Designing a minibinder against a DNA primase/polymerase bifunctional N-terminal domain-containing protein

The target is a DNA primase/polymerase bifunctional N-terminal domain-containing protein.

Target sequence: MRSRTAWVRCDGKRPITLAGAPASSTDPGTWSGWSQVRRATAGDGFGTMLGDGLGCWDLDHFDDQGARAFIDRIDEPIIFAERSVSGHGFHIFVRTDEAPGRRTGNIEFYSRHRFIRVTGDQFV

Starting binder sequence: MTKKEQLLDHLNDEYILFDLSGARKKGKFEKALKIYYEDFGEYATFKEFKKTAEELVDKYEKEQ

Co-folded model of the target and the binder:
Amino acid sequence: MRSRTAWVRCDGKRPITLAGAPASSTDPGTWSGWSQVRRATAGDGFGTMLGDGLGCWDLDHFDDQGARAFIDRIDEPIIFAERSVSGHGFHIFVRTDEAPGRRTGNIEFYSRHRFIRVTGDQFV
Amino acid sequence: MTKKEQLLDHLNDEYILFDLSGARKKGKFEKALKIYYEDFGEYATFKEFKKTAEELVDKYEKEQ
Repeated sequence: MRSRTAWVRCDGKRPITLAGAPASSTDPGTWSGWSQVRRATAGDGFGTMLGDGLGCWDLDHFDDQGARAFIDRIDEPIIFAERSVSGHGFHIFVRTDEAPGRRTGNIEFYSRHRFIRVTGDQFV
Repeated sequence: MTKKEQLLDHLNDEYILFDLSGARKKGKFEKALKIYYEDFGEYATFKEFKKTAEELVDKYEKEQ
């Protein structure tokens, strides 16, 4: 995950380049490496673009027990799980083939063409 | 739901419309549409998809 050249800064939920210009999940020219986004100061956070084997389950309005139960049922190899910035949700990054996004209630799954704000607040 | 209703349901997504709006302002709209079309091809032709996306982005931009 860190070795990918698919990282961006962000301002809230909006991806930006290292220089603060708009970034896009459909324009890899706006993406950077892990070390670059960690050193940069534009915006209030950073995140990653999904695709090329990286997917994410986005759980909203889950408590810890519910998130744990969901993680135990995941079939994809898990890279890591984290709490979202709001504290009421979770991101579960997985290895997966690309497919159209899915949404059911408070559970979303994306494997391409999406930005995910990364907190680094690991959930174990 | 009809295919048109499914297209609208999935395409009326704040992040997609934000990203498409940005691409249009940078002169990259067609390129971005072709990439997103990979996710919508079962619901519509590219021509129908593009027309729907233009209408939704126009509405999104007016609401900003």

None of these binders has been made or tested; all structures and binding effects are computed predictions.

Variant 1. With leucine in place of Tyr15, the binder is predicted to bind more strongly than the starting sequence. The tyrosine, on helix 2, lies against the target's Pro15, Ser25, Arg114 and Phe115 and hydrogen-bonds to Ser25, whereas leucine keeps only the Arg114 contact. Elsewhere, binder Phe18 gains packing on target Pro22 and binder Phe40 on target Gly101, while binder Ile16, Tyr36 and Glu38 lose contacts. The smaller side chain may let the binder settle differently, though the contacts do not clearly explain the gain. This variant becomes the parent sequence.

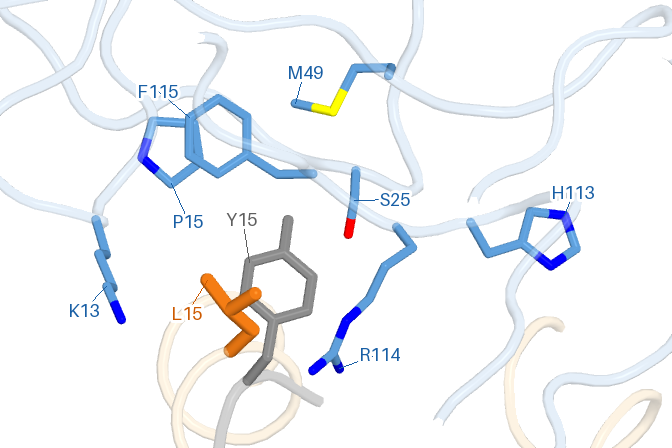
Leucine (orange) in place of binder Tyr15 (gray), with target residues including Pro15, Ser25, Arg114 and Phe115 in blue. Throughout, dashed lines are the polar contacts of just the one model drawn; the text follows the consensus of the predictions, so the two can differ.

Variant 2. If the parent sequence takes isoleucine in place of Asp19 and valine in place of Ile35, predicted binding falls sharply. Asp19, on helix 2, hydrogen-bonds to the target's Ser24 and Thr26; isoleucine still touches Ser24, but its side chain cannot form such bonds. Valine, on helix 3, keeps the packing against target Thr26 and His113. Depriving the target's hydroxyl groups of a partner is the likelier cause, although neither edit is tried alone. Both are dropped.

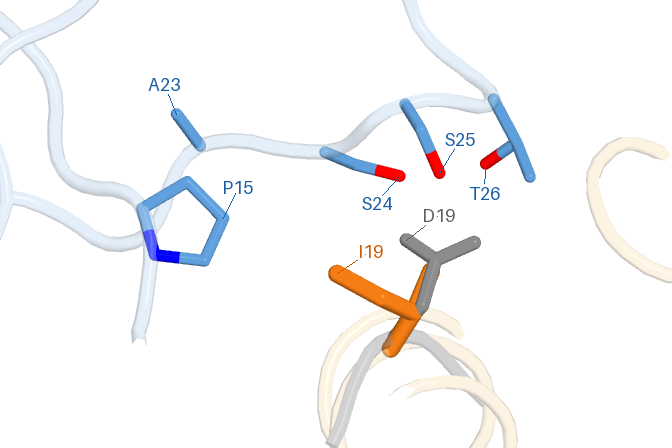
Isoleucine in place of binder Asp19, beside target Ser24, Ser25 and Thr26.

Variant 3. With leucine in place of Ala32 and phenylalanine in place of Asp39, the modelled hold on the target is far looser than that of the parent sequence. On helix 3, Ala32 only grazes target Thr26, while Asp39 rests on target Pro100, forms a salt bridge with Arg112 and hydrogen-bonds to His113. The variant cannot be placed reliably on the target, so its contacts are unknown. Lost charge pairing and added bulk are both plausible causes, and neither edit is kept.

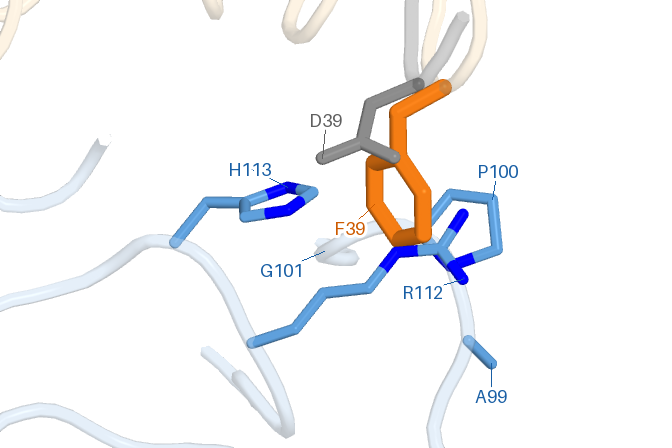
Phenylalanine in place of binder Asp39, laid onto the earlier design's pose near target Pro100, Arg112 and His113.

Variant 4. Tyrosine in place of Leu15, together with phenylalanine in place of Ile16, is predicted to reduce affinity. The tyrosine recovers its original contacts, including the hydrogen bonding to target Ser25. Its neighbour on helix 2 goes from brushing target Arg114 to packing against target Tyr110. However, binder Phe18 leaves target Pro22, and binder Asp19 loses its bond to target Thr26. Contacts gained at the edited positions may thus come at a cost elsewhere. The parent sequence stands.

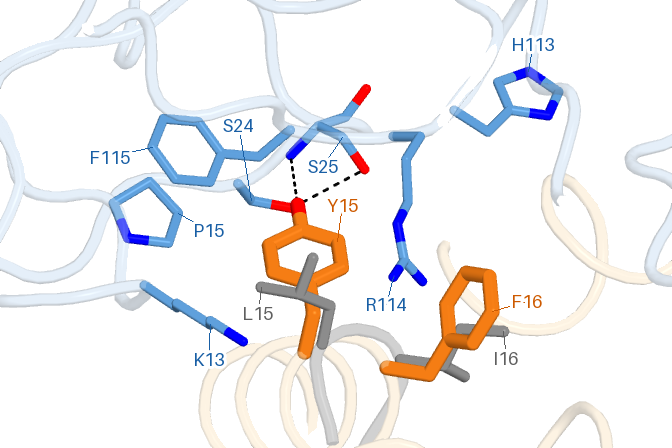
Tyrosine in place of binder Leu15 and phenylalanine in place of Ile16, with target Pro15, Ser25, Arg114 and Phe115.

Variant 5. Asparagine in place of Tyr60 weakens predicted binding. The tyrosine reaches from helix 4 to hydrogen-bond with target Arg14. Asparagine makes no lasting contact with the target, and binder Gln64 also loses its bond to that arginine. Asparagine is capable of hydrogen bonding but is probably too short to do so from here. The edit is discarded.

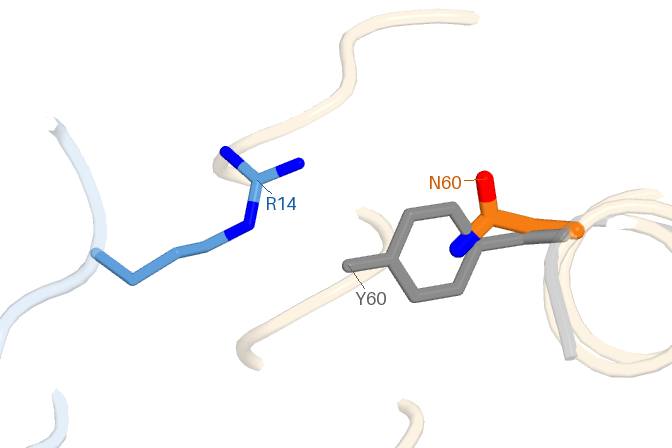
Asparagine in place of binder Tyr60, with target Arg14.

Variant 6. The variant with tyrosine in place of Leu15 and asparagine in place of Lys26 is computed to bind about as well as the parent sequence. This time the tyrosine lies against target Lys13, Arg114 and Phe115 without bonding to Ser25. Further along helix 2, asparagine gives up the lysine's hydrogen bond to the backbone of target Pro22. Binder Asp19 gains a bond to the backbone of target Ser25, while binder Asp13 loses its salt bridge to target Arg103. Gains and losses may cancel, and tyrosine's effect seems to depend on its context. Neither edit is carried forward.

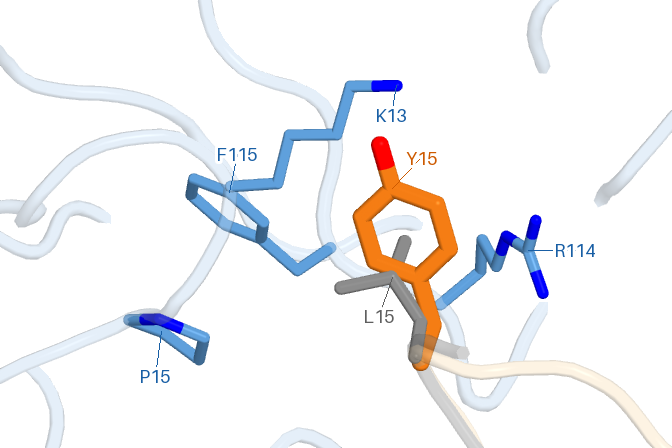
Tyrosine in place of binder Leu15, among target Lys13, Pro15, Arg114 and Phe115.

Variant 7. Serine in place of Asp19 and tyrosine in place of Lys28 give a much weaker predicted binder than the parent sequence. The original residues address one target loop: Asp19 bonds to its Ser24 and Thr26, and Lys28, on helix 3, pairs with its Asp27. No trustworthy bound arrangement emerges for the variant. Serine is shorter than aspartate and tyrosine lacks lysine's charge, so the pair may release this loop. Both edits are dropped.

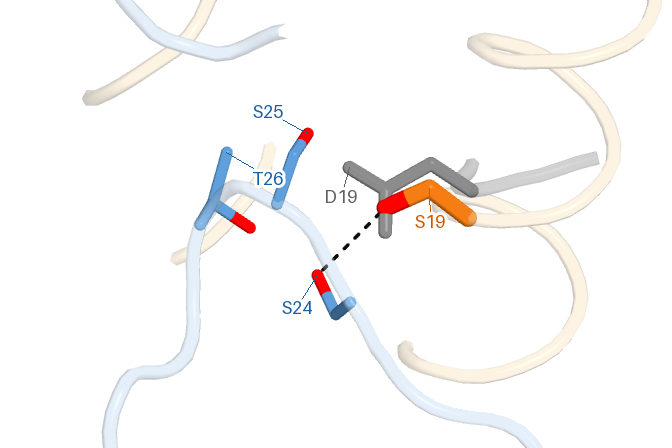
Serine in place of binder Asp19, with target Ser24, Ser25 and Thr26.

Variant 8. If the binder carries glutamate in place of His10 and glutamine in place of Ile35, binding is expected to drop steeply. Position 10, on helix 1, makes only glancing contact with target Arg103 before and after. Glutamine keeps the packing on target Thr26 and His113 and adds hydrogen bonds to them, so the contacts offer no clear explanation. Stripping water from a polar amide may cost more than the new bonds repay, but the glutamate could also be responsible. The parent sequence is unchanged.

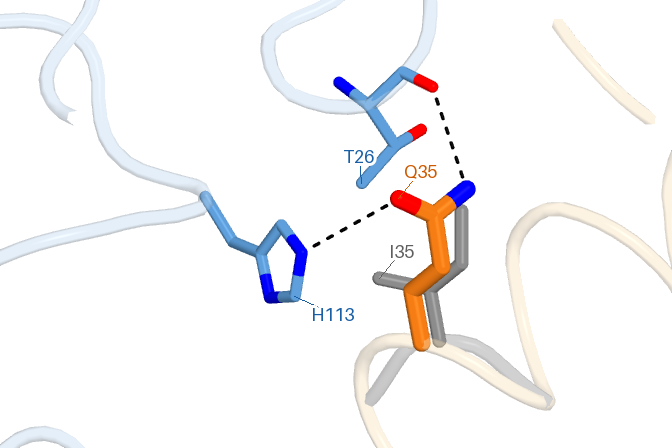
Glutamine in place of binder Ile35, with target Thr26 and His113.

Variant 9. With asparagine in place of Gly22 and tryptophan in place of Tyr60, the predicted hold on the target is firmer than that of the parent sequence. Glycine, on helix 2, has no stable contact, whereas asparagine rests against the target's Pro22. Tryptophan trades the tyrosine's hydrogen bond to target Arg14 for packing against it, and a broad aromatic ring generally suits arginine's flat charged group. Some polar contacts disappear, including the salt bridge from binder Glu14 to that arginine. Either edit could supply the gain, and both enter the parent sequence.

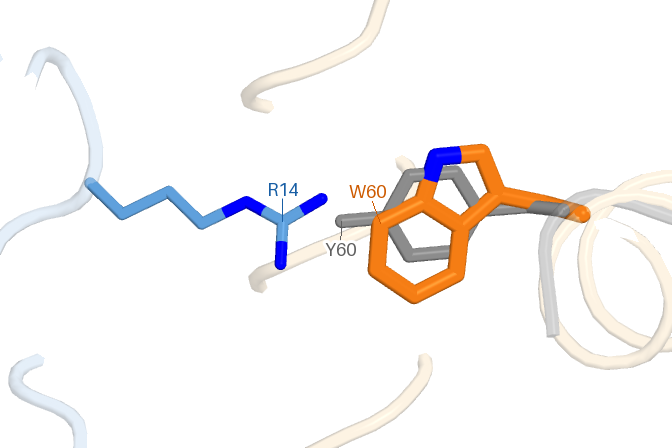
Tryptophan in place of binder Tyr60, with target Arg14.

Variant 10. Isoleucine in place of Asp13 is computed to lower affinity. In the parent sequence this loop aspartate forms a salt bridge with target Arg114, which isoleucine scarcely reaches. Binder Tyr36 also loses its hydrogen bond to target Ser25. Binder Glu14, Leu15 and Ile16 gain contacts, but these apparently cannot make up for the losses. The result suggests that a negative charge belongs here, and Asp13 stays.

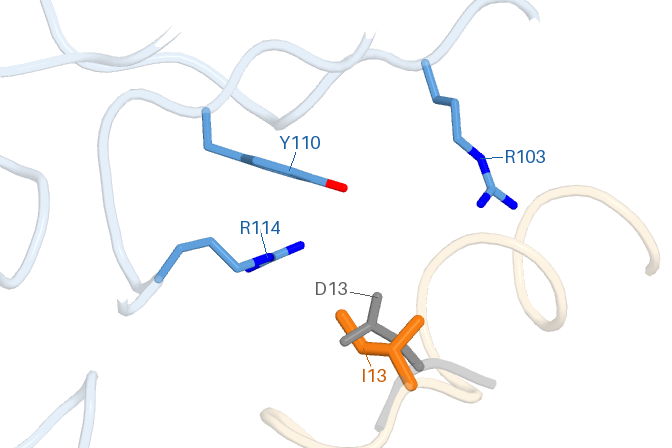
Isoleucine in place of binder Asp13, near target Arg103, Tyr110 and Arg114.

Variant 11. Glycine in place of Leu15, combined with glutamine in place of Asp19, greatly weakens modelled binding. Glycine gives up the packing on target Arg114 and only skims target Lys13. Glutamine lies against target Pro15 and Ser24 and bonds to Ser25, replacing the aspartate's bonds to Ser24 and Thr26. Those changes may account for the decline, as may glycine's tendency to destabilize a helix. Neither edit is kept.

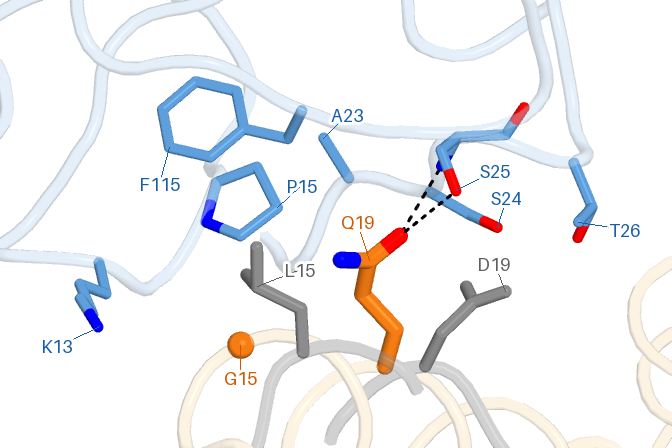
Glycine in place of binder Leu15 and glutamine in place of Asp19, with target Lys13, Pro15, Ser24, Ser25 and Thr26.

Variant 12. The variant with glycine in place of Asp13 and arginine in place of Leu15 is predicted to bind far worse than the parent sequence. Glycine removes the salt bridge to target Arg114. The new arginine hydrogen-bonds to the backbone of target Phe115, but it also brings a positive charge up against target Lys13 and Arg114. Together the edits probably turn local attraction into repulsion, and both are discarded.

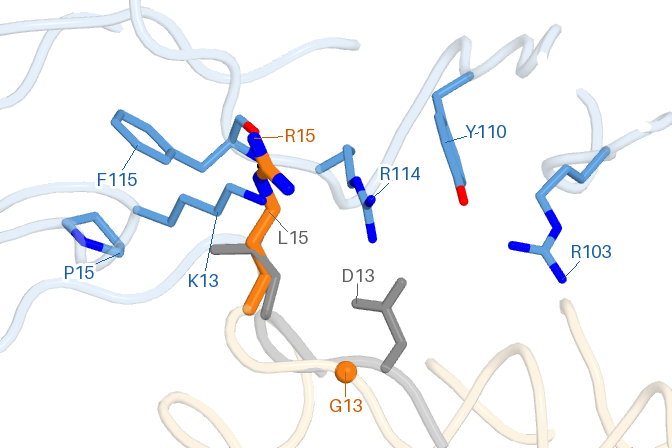
Glycine in place of binder Asp13 and arginine in place of Leu15, with target Lys13, Arg103, Arg114 and Phe115.

Variant 13. Phenylalanine in place of His10 and methionine in place of Ile35 make a stronger predicted binder than the parent sequence. His10 has no persistent contact at this stage, and phenylalanine just brushes target Arg103. Methionine preserves the packing on target Thr26 and His113, and its backbone now hydrogen-bonds to His113. Target Arg103 also gains a bond from the backbone of binder Asp9 and packing from binder Asp13. A flexible nonpolar side chain may seat helix 3 better, but the two edits' effects cannot be separated. Both join the parent sequence.

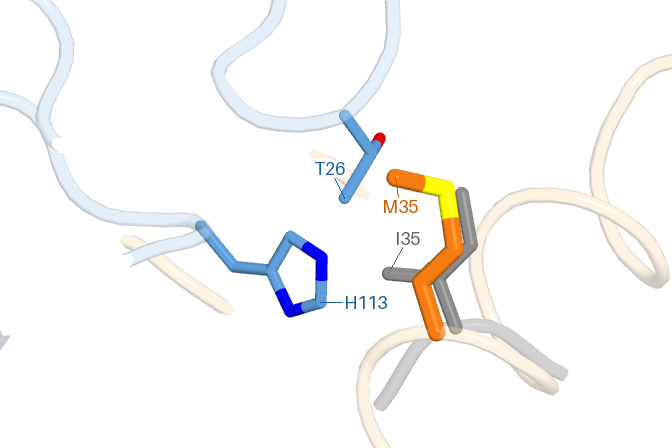
Methionine in place of binder Ile35, with target Thr26 and His113.

Variant 14. If the parent sequence takes proline in place of Phe10 and glutamate in place of Ala32, predicted binding goes down a long way. Proline's backbone bonds to target Arg103, and glutamate bonds to target Ser24 and Thr26. Meanwhile binder Asp19 loses its bond to target Thr26, binder Lys28 its salt bridge to target Asp27, and binder Met35 its bond to target His113. Glutamate may compete with Asp19 for the same partners, and proline may distort helix 1. Both edits are dropped.

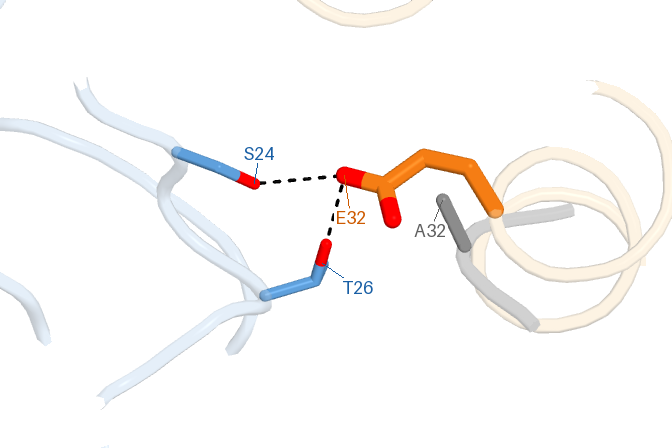
Glutamate in place of binder Ala32, with target Ser24 and Thr26.

Variant 15. Arginine in place of Ala32, paired with tryptophan in place of Asp39, is expected to cut affinity severely. The edits put a long side chain near target Thr26 and remove the carboxylate that engages target Arg112 and His113. The modelled placement is too uncertain to reveal new contacts. As in variant 3, crowding and a lost salt bridge are both candidates, since the same positions change together. The parent sequence stands.

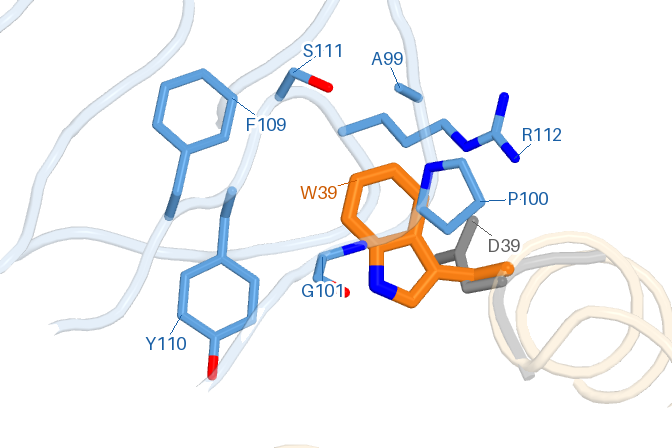
Tryptophan in place of binder Asp39, laid onto the earlier design's pose near target Pro100, Gly101 and Arg112.

Variant 16. The variant with aspartate in place of Glu38 is roughly equivalent to the parent sequence in predicted binding. The glutamate, on helix 3, only grazes target Pro100, Arg112 and His113, and aspartate keeps a similarly light touch on Pro100 and Arg112. Shortening a peripheral side chain while keeping its charge probably disturbs little. Glu38 is retained.

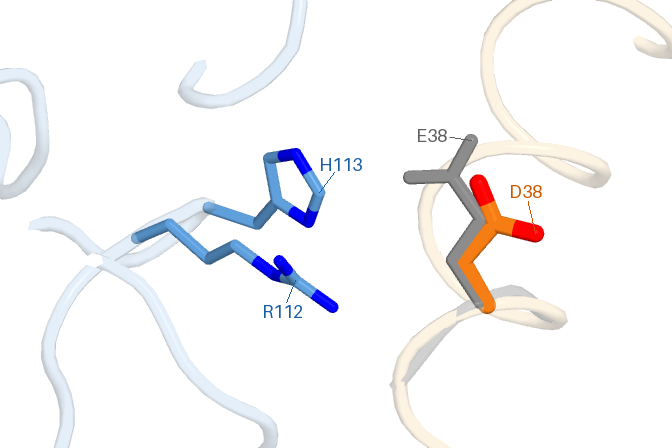
Aspartate in place of binder Glu38, with target Arg112 and His113.

The best design overall is variant 13, which is predicted to bind far better than the starting sequence, with a confidently modelled interface. It carries phenylalanine in place of His10, leucine in place of Tyr15, asparagine in place of Gly22, methionine in place of Ile35 and tryptophan in place of Tyr60.

Final binder sequence: MTKKEQLLDFLNDELILFDLSNARKKGKFEKALKMYYEDFGEYATFKEFKKTAEELVDKWEKEQ

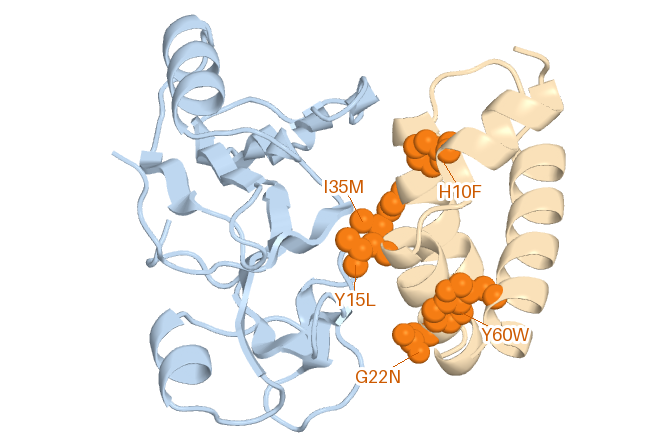
The whole final complex, with the target pale blue, the binder pale orange and the side chains that differ from the start as orange spheres.

The predictions favor a binder that meets the target's charged and polar groups with matching partners. Binder Asp13 pairs with target Arg103 and Arg114, and binder Asp39 with target Arg112 and His113. The target loop from Ser24 to Asp27 is held by hydrogen bonds from binder Asp19 and Tyr36 and a salt bridge from binder Lys28. Every variant that replaces one of these aspartates has weaker predicted binding, although only Asp13 is changed alone.

Around those anchors, the predictions favor packing: leucine at binder position 15 against target Arg114, a nonpolar side chain such as methionine at 35 against target Thr26 and His113, and a large aromatic at 60 against target Arg14. Binder Phe18, never edited, covers target Arg14, Pro15 and Pro22. Binder Asn22 arrives with Trp60, and Phe10 with Met35, so the evidence supports them as pairs.

The predictions disfavor a short side chain at binder position 60. They also disfavor the combinations that put glycine or arginine at 15, glutamate or proline at 10, valine or glutamine at 35, or larger residues at 32 and 39. Extra hydrogen bonds are no guarantee of better predicted binding, especially when they displace existing ones.